Biochemist: The target is a TfoX N-terminal domain-containing protein: MAAPISSEDALERWDLLAAELGDPAISRSRMMGRPILTREGTMFACLNGDSVGFKLGAGTPEHDGALDVPGAELFDPSGKGRPFKDWVSIPLAEAEQWLPFAQCAVMHVAGSEAGSESEAESGSARGA

The starting minibinder is: SKLSKKEKLSVLQKLKNGDMSPLNEEKYEDDLFEFLDEKGVLEELASMNAKQPKKKVRKVAEEELASQ

Structural biologist: All structures and outcomes here come from prediction, not measurement.

Biochemist: What does the binder mutation E34Y do?

Structural biologist: Computed binding goes down sharply. Glu34, in binder helix 3, forms a salt bridge with target Arg82. Tyrosine lacks the charge for that, but the variant cannot be placed reliably on the target, so the cause is uncertain.

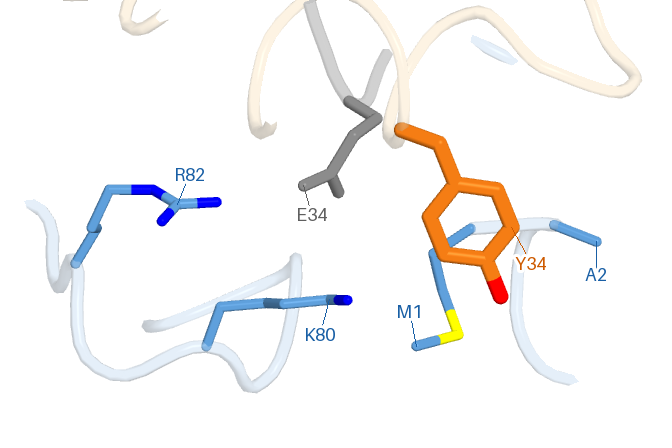
E34Y overlaid on the parent's pose near target Met1, Lys80 and Arg82, with the old side chain gray, the new orange and target residues blue. In every panel, a dashed line is a polar contact in that particular model; the description keeps to bonds found in a majority of the models.

Biochemist: What about N24Y, in helix 2?

Structural biologist: Computed binding goes up, and this becomes the parent sequence. Asn24 rests against target Arg30, while tyrosine also reaches Met31, probably covering more nonpolar surface. Binder Glu34 meanwhile trades its salt bridge for a hydrogen bond to the target's Met1 backbone.

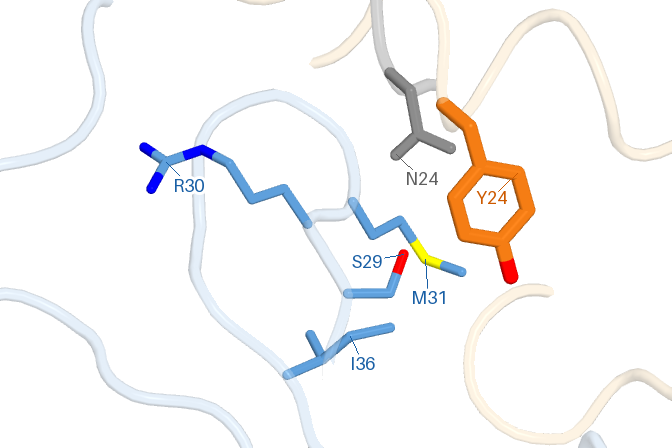
N24Y beside target Arg30 and Met31.

Biochemist: How does D30E/L42I fare?

Structural biologist: It lowers computed binding. Binder Asp30 touches target Met1 and Ala2, whereas glutamate keeps only Ala2. In helix 4, Ile42 retains leucine's contact with target Phe84 and adds Met32. Either mutation could be responsible, and neither is kept.

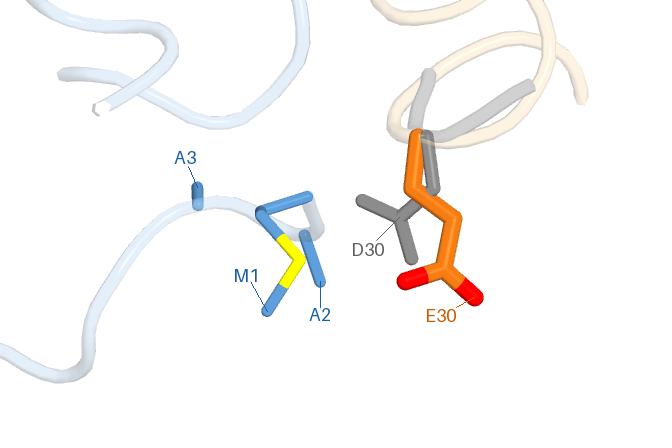
D30E near target Met1, Ala2 and Ala3.

Biochemist: And E43D?

Structural biologist: Computed binding is essentially unchanged, so Glu43 stays. Both acids lie against target Phe84 and hydrogen-bond to the Lys85 backbone. The shorter aspartate loses a bond to the target's Asp86 backbone, but avoids that residue's negative charge and forms a salt bridge with Lys85. These effects may cancel.

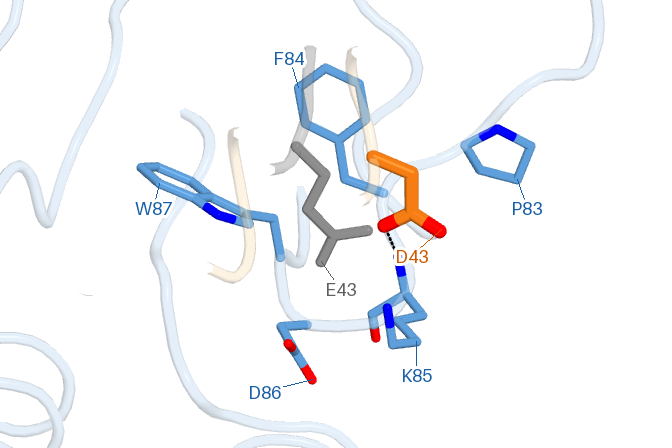
E43D alongside target Phe84, Lys85 and Asp86.

Biochemist: What happens with L32Y?

Structural biologist: Computed binding falls steeply. Leu32, in binder helix 3, nestles against target Met32, and with tyrosine no dependable binding arrangement emerges. A larger ring with a polar tip may fit this hydrophobic contact poorly.

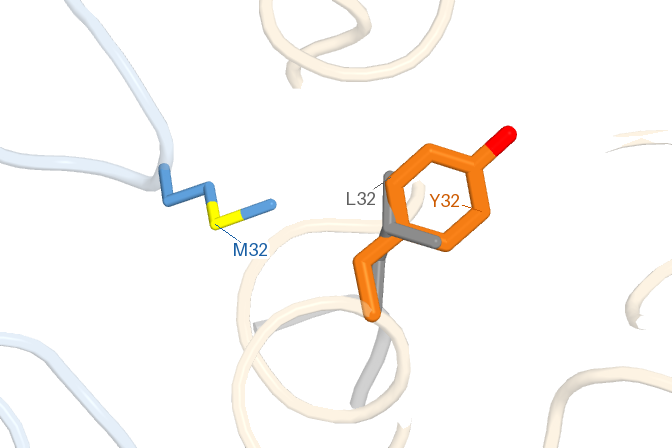
L32Y next to target Met32.

Biochemist: And Y24L/E43V together?

Structural biologist: Computed binding goes far down, leaving the binder's placement unresolved. The pair removes the ring lying on target Arg30 and Met31, along with the carboxylate that bonds to the backbone of target Lys85 and Asp86. Their separate costs are unknown.

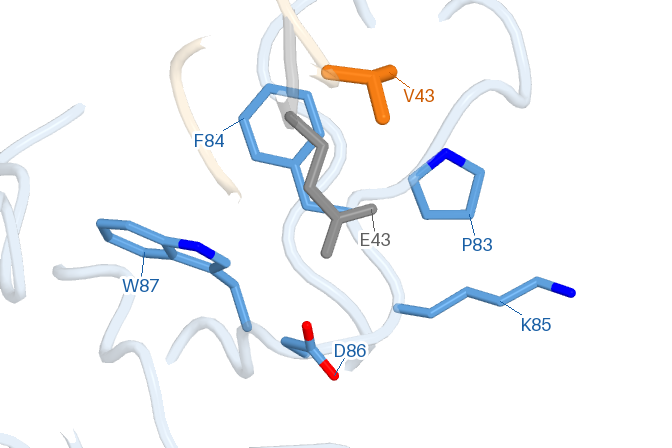
E43V with target Phe84, Lys85 and Asp86.

Biochemist: What does E29N/L42I give?

Structural biologist: Lower computed binding, so the parent sequence stands. In helix 3, Asn29 touches target Met32 and Gly33 just as glutamate does. Ile42 again reaches target Met32, while binder Leu36 loses contact with it. Two unfavorable pairs now share L42I, which is suggestive but not conclusive.

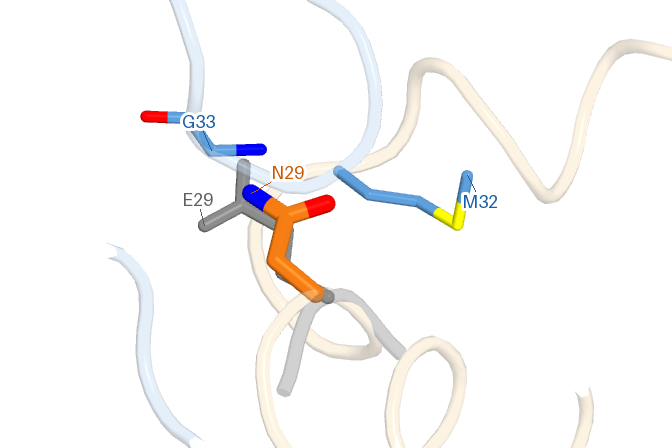
E29N beside target Met32 and Gly33.

Biochemist: How about S47Q, in helix 4?

Structural biologist: Computed binding goes down. Ser47 hydrogen-bonds to target Lys55, whereas glutamine leans against that lysine and bonds to Asp86. Elsewhere, binder Asp37 loses its hydrogen bond to target Ser78 but pairs with Lys80. The longer side chain may shift how the binder sits.

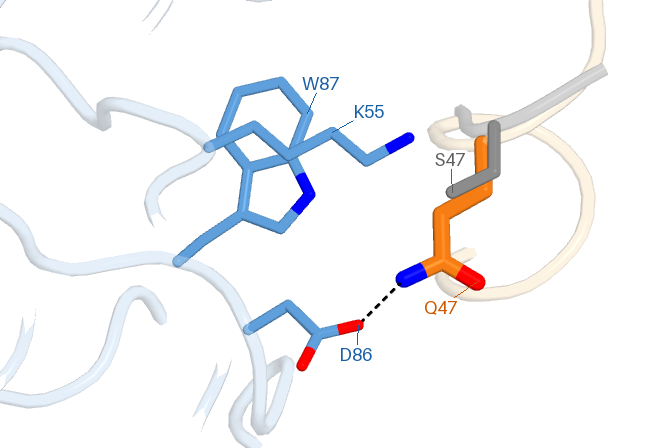
S47Q among target Lys55, Asp86 and Trp87.

Biochemist: What comes of E29A?

Structural biologist: Computed binding rises, making this the parent sequence. Alanine keeps the contact with target Met32 and gives up Gly33. Binder Glu26 gains a salt bridge to target Arg30, and binder Asn49 bonds to the target's Glu40 backbone. A small nonpolar side chain may let these other contacts settle.

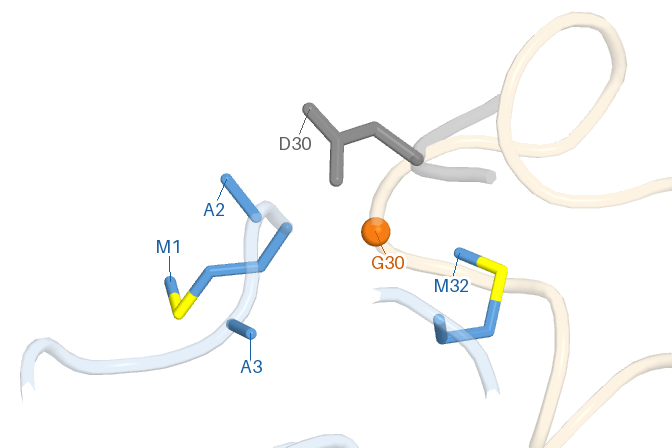
E29A's predecessor variant is not shown here.

Biochemist: And L23Y/D30G?

Structural biologist: That variant belongs before E29A, so the conversation restarts below in its proper order.

---

Biochemist: The target is a TfoX N-terminal domain-containing protein, with the sequences and the variants through S47Q as given above. On the N24Y parent sequence, what does L23Y/D30G do?

Structural biologist: Computed binding drops sharply, with no trustworthy placement. Binder Leu23 lies against target Met31 and Met32, sharing a backbone hydrogen bond with Met32, and binder Asp30 touches target Met1 and Ala2. Tyrosine may crowd the methionines, or glycine may loosen helix 3. Neither is kept, so E29A builds on N24Y alone.

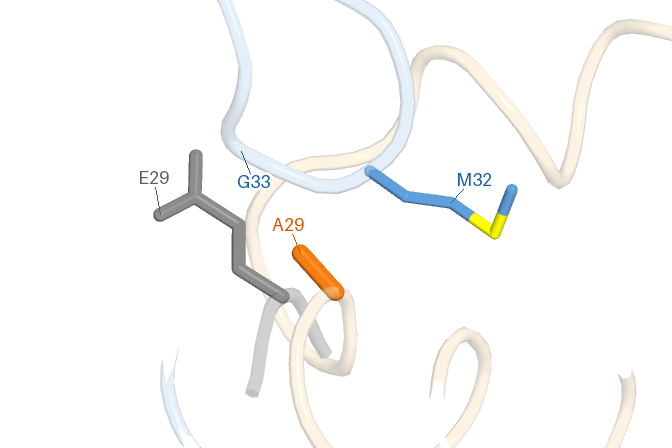
E29A beside target Met32 and Gly33.

Biochemist: With E29A in place, what does L36F/S47N do?

Structural biologist: Computed binding goes up, and both mutations carry forward. Binder Phe36 only grazes target Met32, which leucine contacts more fully. Asn47 replaces serine's bond to target Lys55 with packing, and hydrogen-bonds to Asp86 and Trp87. The compact amide looks helpful, but its effect is not isolated.

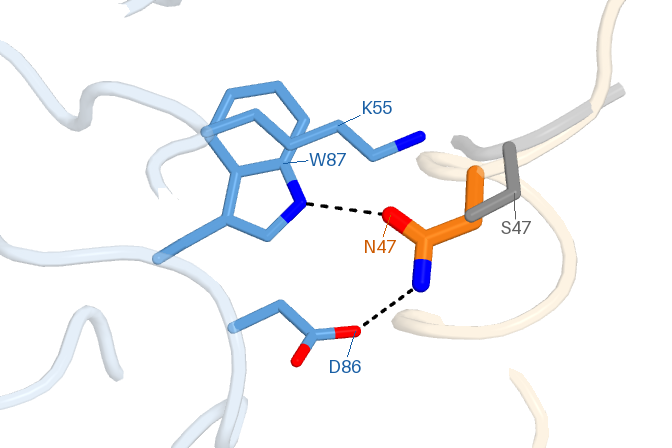
S47N among target Lys55, Asp86 and Trp87.

Biochemist: And D37T, in helix 3?

Structural biologist: Computed binding holds about level, and Asp37 stays. Aspartate forms salt bridges with target Lys80 and Arg82 and bonds to Ser78. Threonine instead touches target Met1, Ser78 and Lys80, and its backbone bonds to Arg82, apparently compensating for the lost charge.

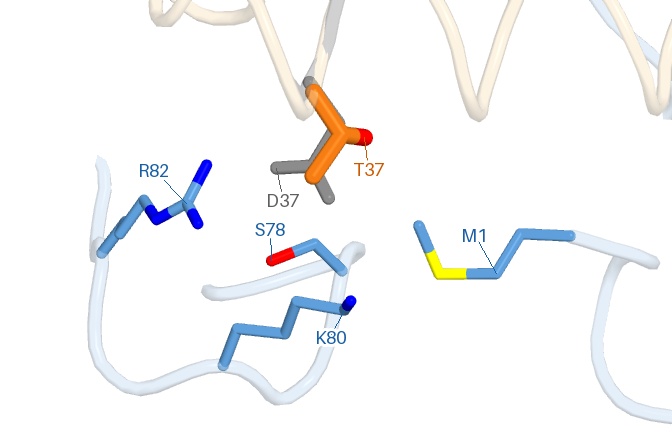
D37T near target Met1, Ser78, Lys80 and Arg82.

Biochemist: What about E34I?

Structural biologist: Computed binding plunges, and the binder has no convincing position. In this parent sequence Glu34 merely brushes target Met1, so contacts do not explain the loss. Given the tyrosine result, the position may need a charged or flexible side chain.

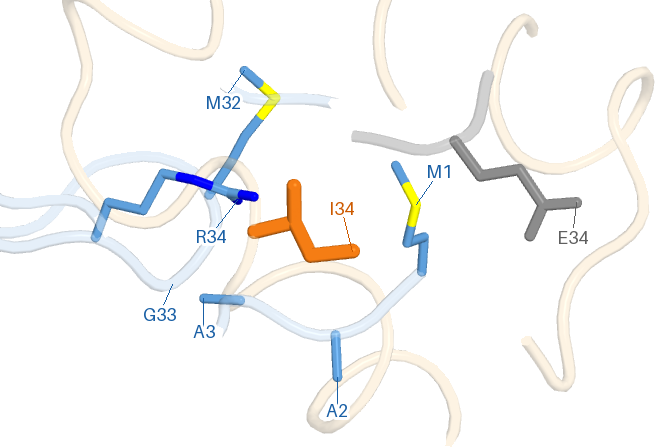
E34I overlaid on the parent's pose near target Met1, Ala2 and Arg34.

Biochemist: How does L42V do?

Structural biologist: It brings computed binding down. Valine still touches target Phe84, but binder Asp37 and Asn47 lose their hydrogen bonds to target Ser78 and Asp86, respectively. A shorter side chain may seat helix 4 differently.

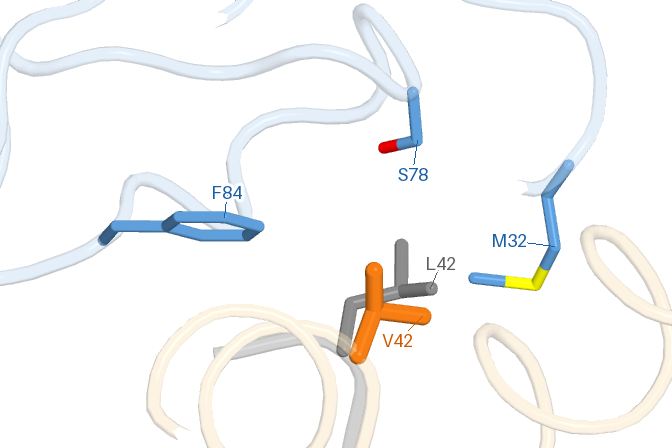
L42V with target Met32, Ser78 and Phe84.

Biochemist: And L42I alone?

Structural biologist: Computed binding declines here too. Isoleucine touches target Met32 as well as Phe84, yet binder Leu23 loses its packing against Met32, and binder Asp37 its bond to target Ser78. Valine and isoleucine both branch close to the backbone, which may suit this helical position poorly.

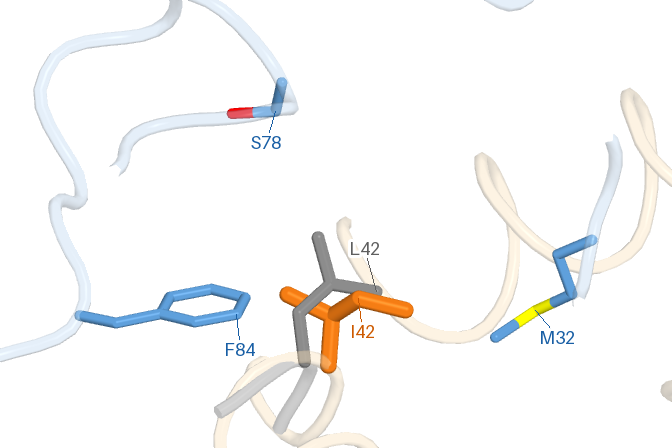
L42I with target Met32, Ser78 and Phe84.

Biochemist: What happens with A46F/P53M?

Structural biologist: Computed binding goes up, giving a new parent sequence. Ala46, in helix 4, touches only target Phe84 and Trp87, while phenylalanine also reaches Met31, Met43, Cys46 and Phe75, apparently filling a hydrophobic pocket. In helix 5, Met53 meets target Met31, where proline has no consistent contact. Both mutations may contribute.

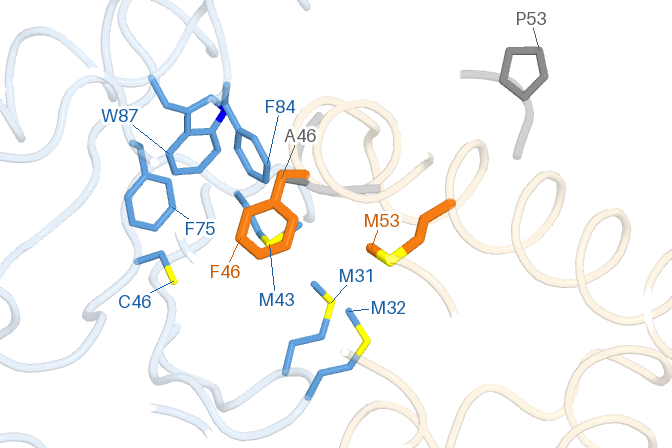
A46F/P53M amid target Met31, Met43, Cys46, Phe75, Phe84 and Trp87.

Biochemist: And L42M/F46V?

Structural biologist: Computed binding barely moves, so neither is adopted. Val46 keeps target Met43, Phe84 and Trp87 but loses the rest of the pocket, while binder Met42 adds target Met32 to its Phe84 contact. One mutation may offset the other, or the large ring may be dispensable.

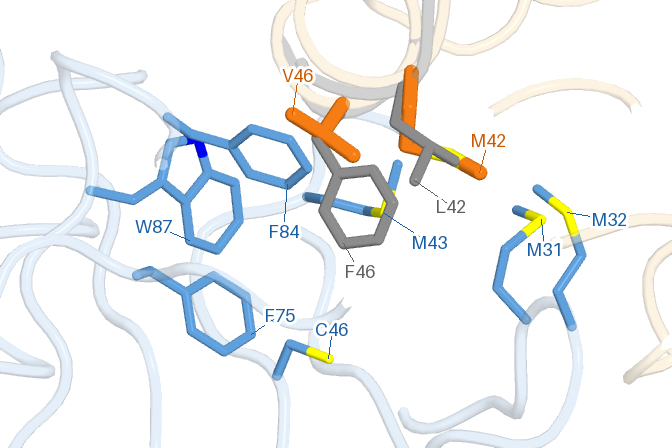
L42M/F46V amid target Met32, Met43, Phe84 and Trp87.

Biochemist: Which design ranks best overall?

Structural biologist: The one carrying N24Y/E29A/L36F/A46F/S47N/P53M, with computed binding far above the start and a confidently predicted interface: SKLSKKEKLSVLQKLKNGDMSPLYEEKYADDLFEFFDEKGVLEELFNMNAKQMKKKVRKVAEEELASQ

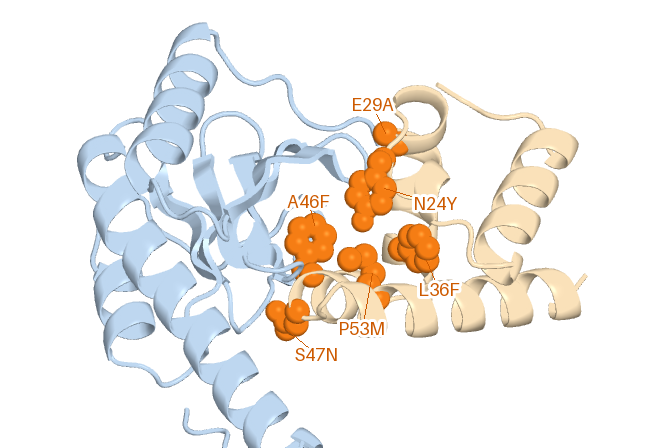
The final complex, with the target pale blue, the binder pale orange and side chains that differ from the start as orange spheres.

Biochemist: What does this target want from a binder?

Structural biologist: The predictions favor nonpolar cover for target Met31 and Met32, supplied by binder Leu23, Tyr24, a small Ala29, Leu32, Phe33, Phe36 and Met53. Around target Phe84 and Trp87, they favor leucine, or perhaps methionine, at binder position 42 and a hydrophobic residue at 46.

At the polar rim, they favor binder Glu26 facing target Arg30, glutamate at 34, an acid at 43 for the target's Lys85 backbone, and asparagine at 47, at least alongside Phe36. Binder position 37 accepts aspartate or threonine. They disfavor tyrosine at 32, tyrosine or isoleucine at 34, valine or isoleucine at 42, and glutamine at 47.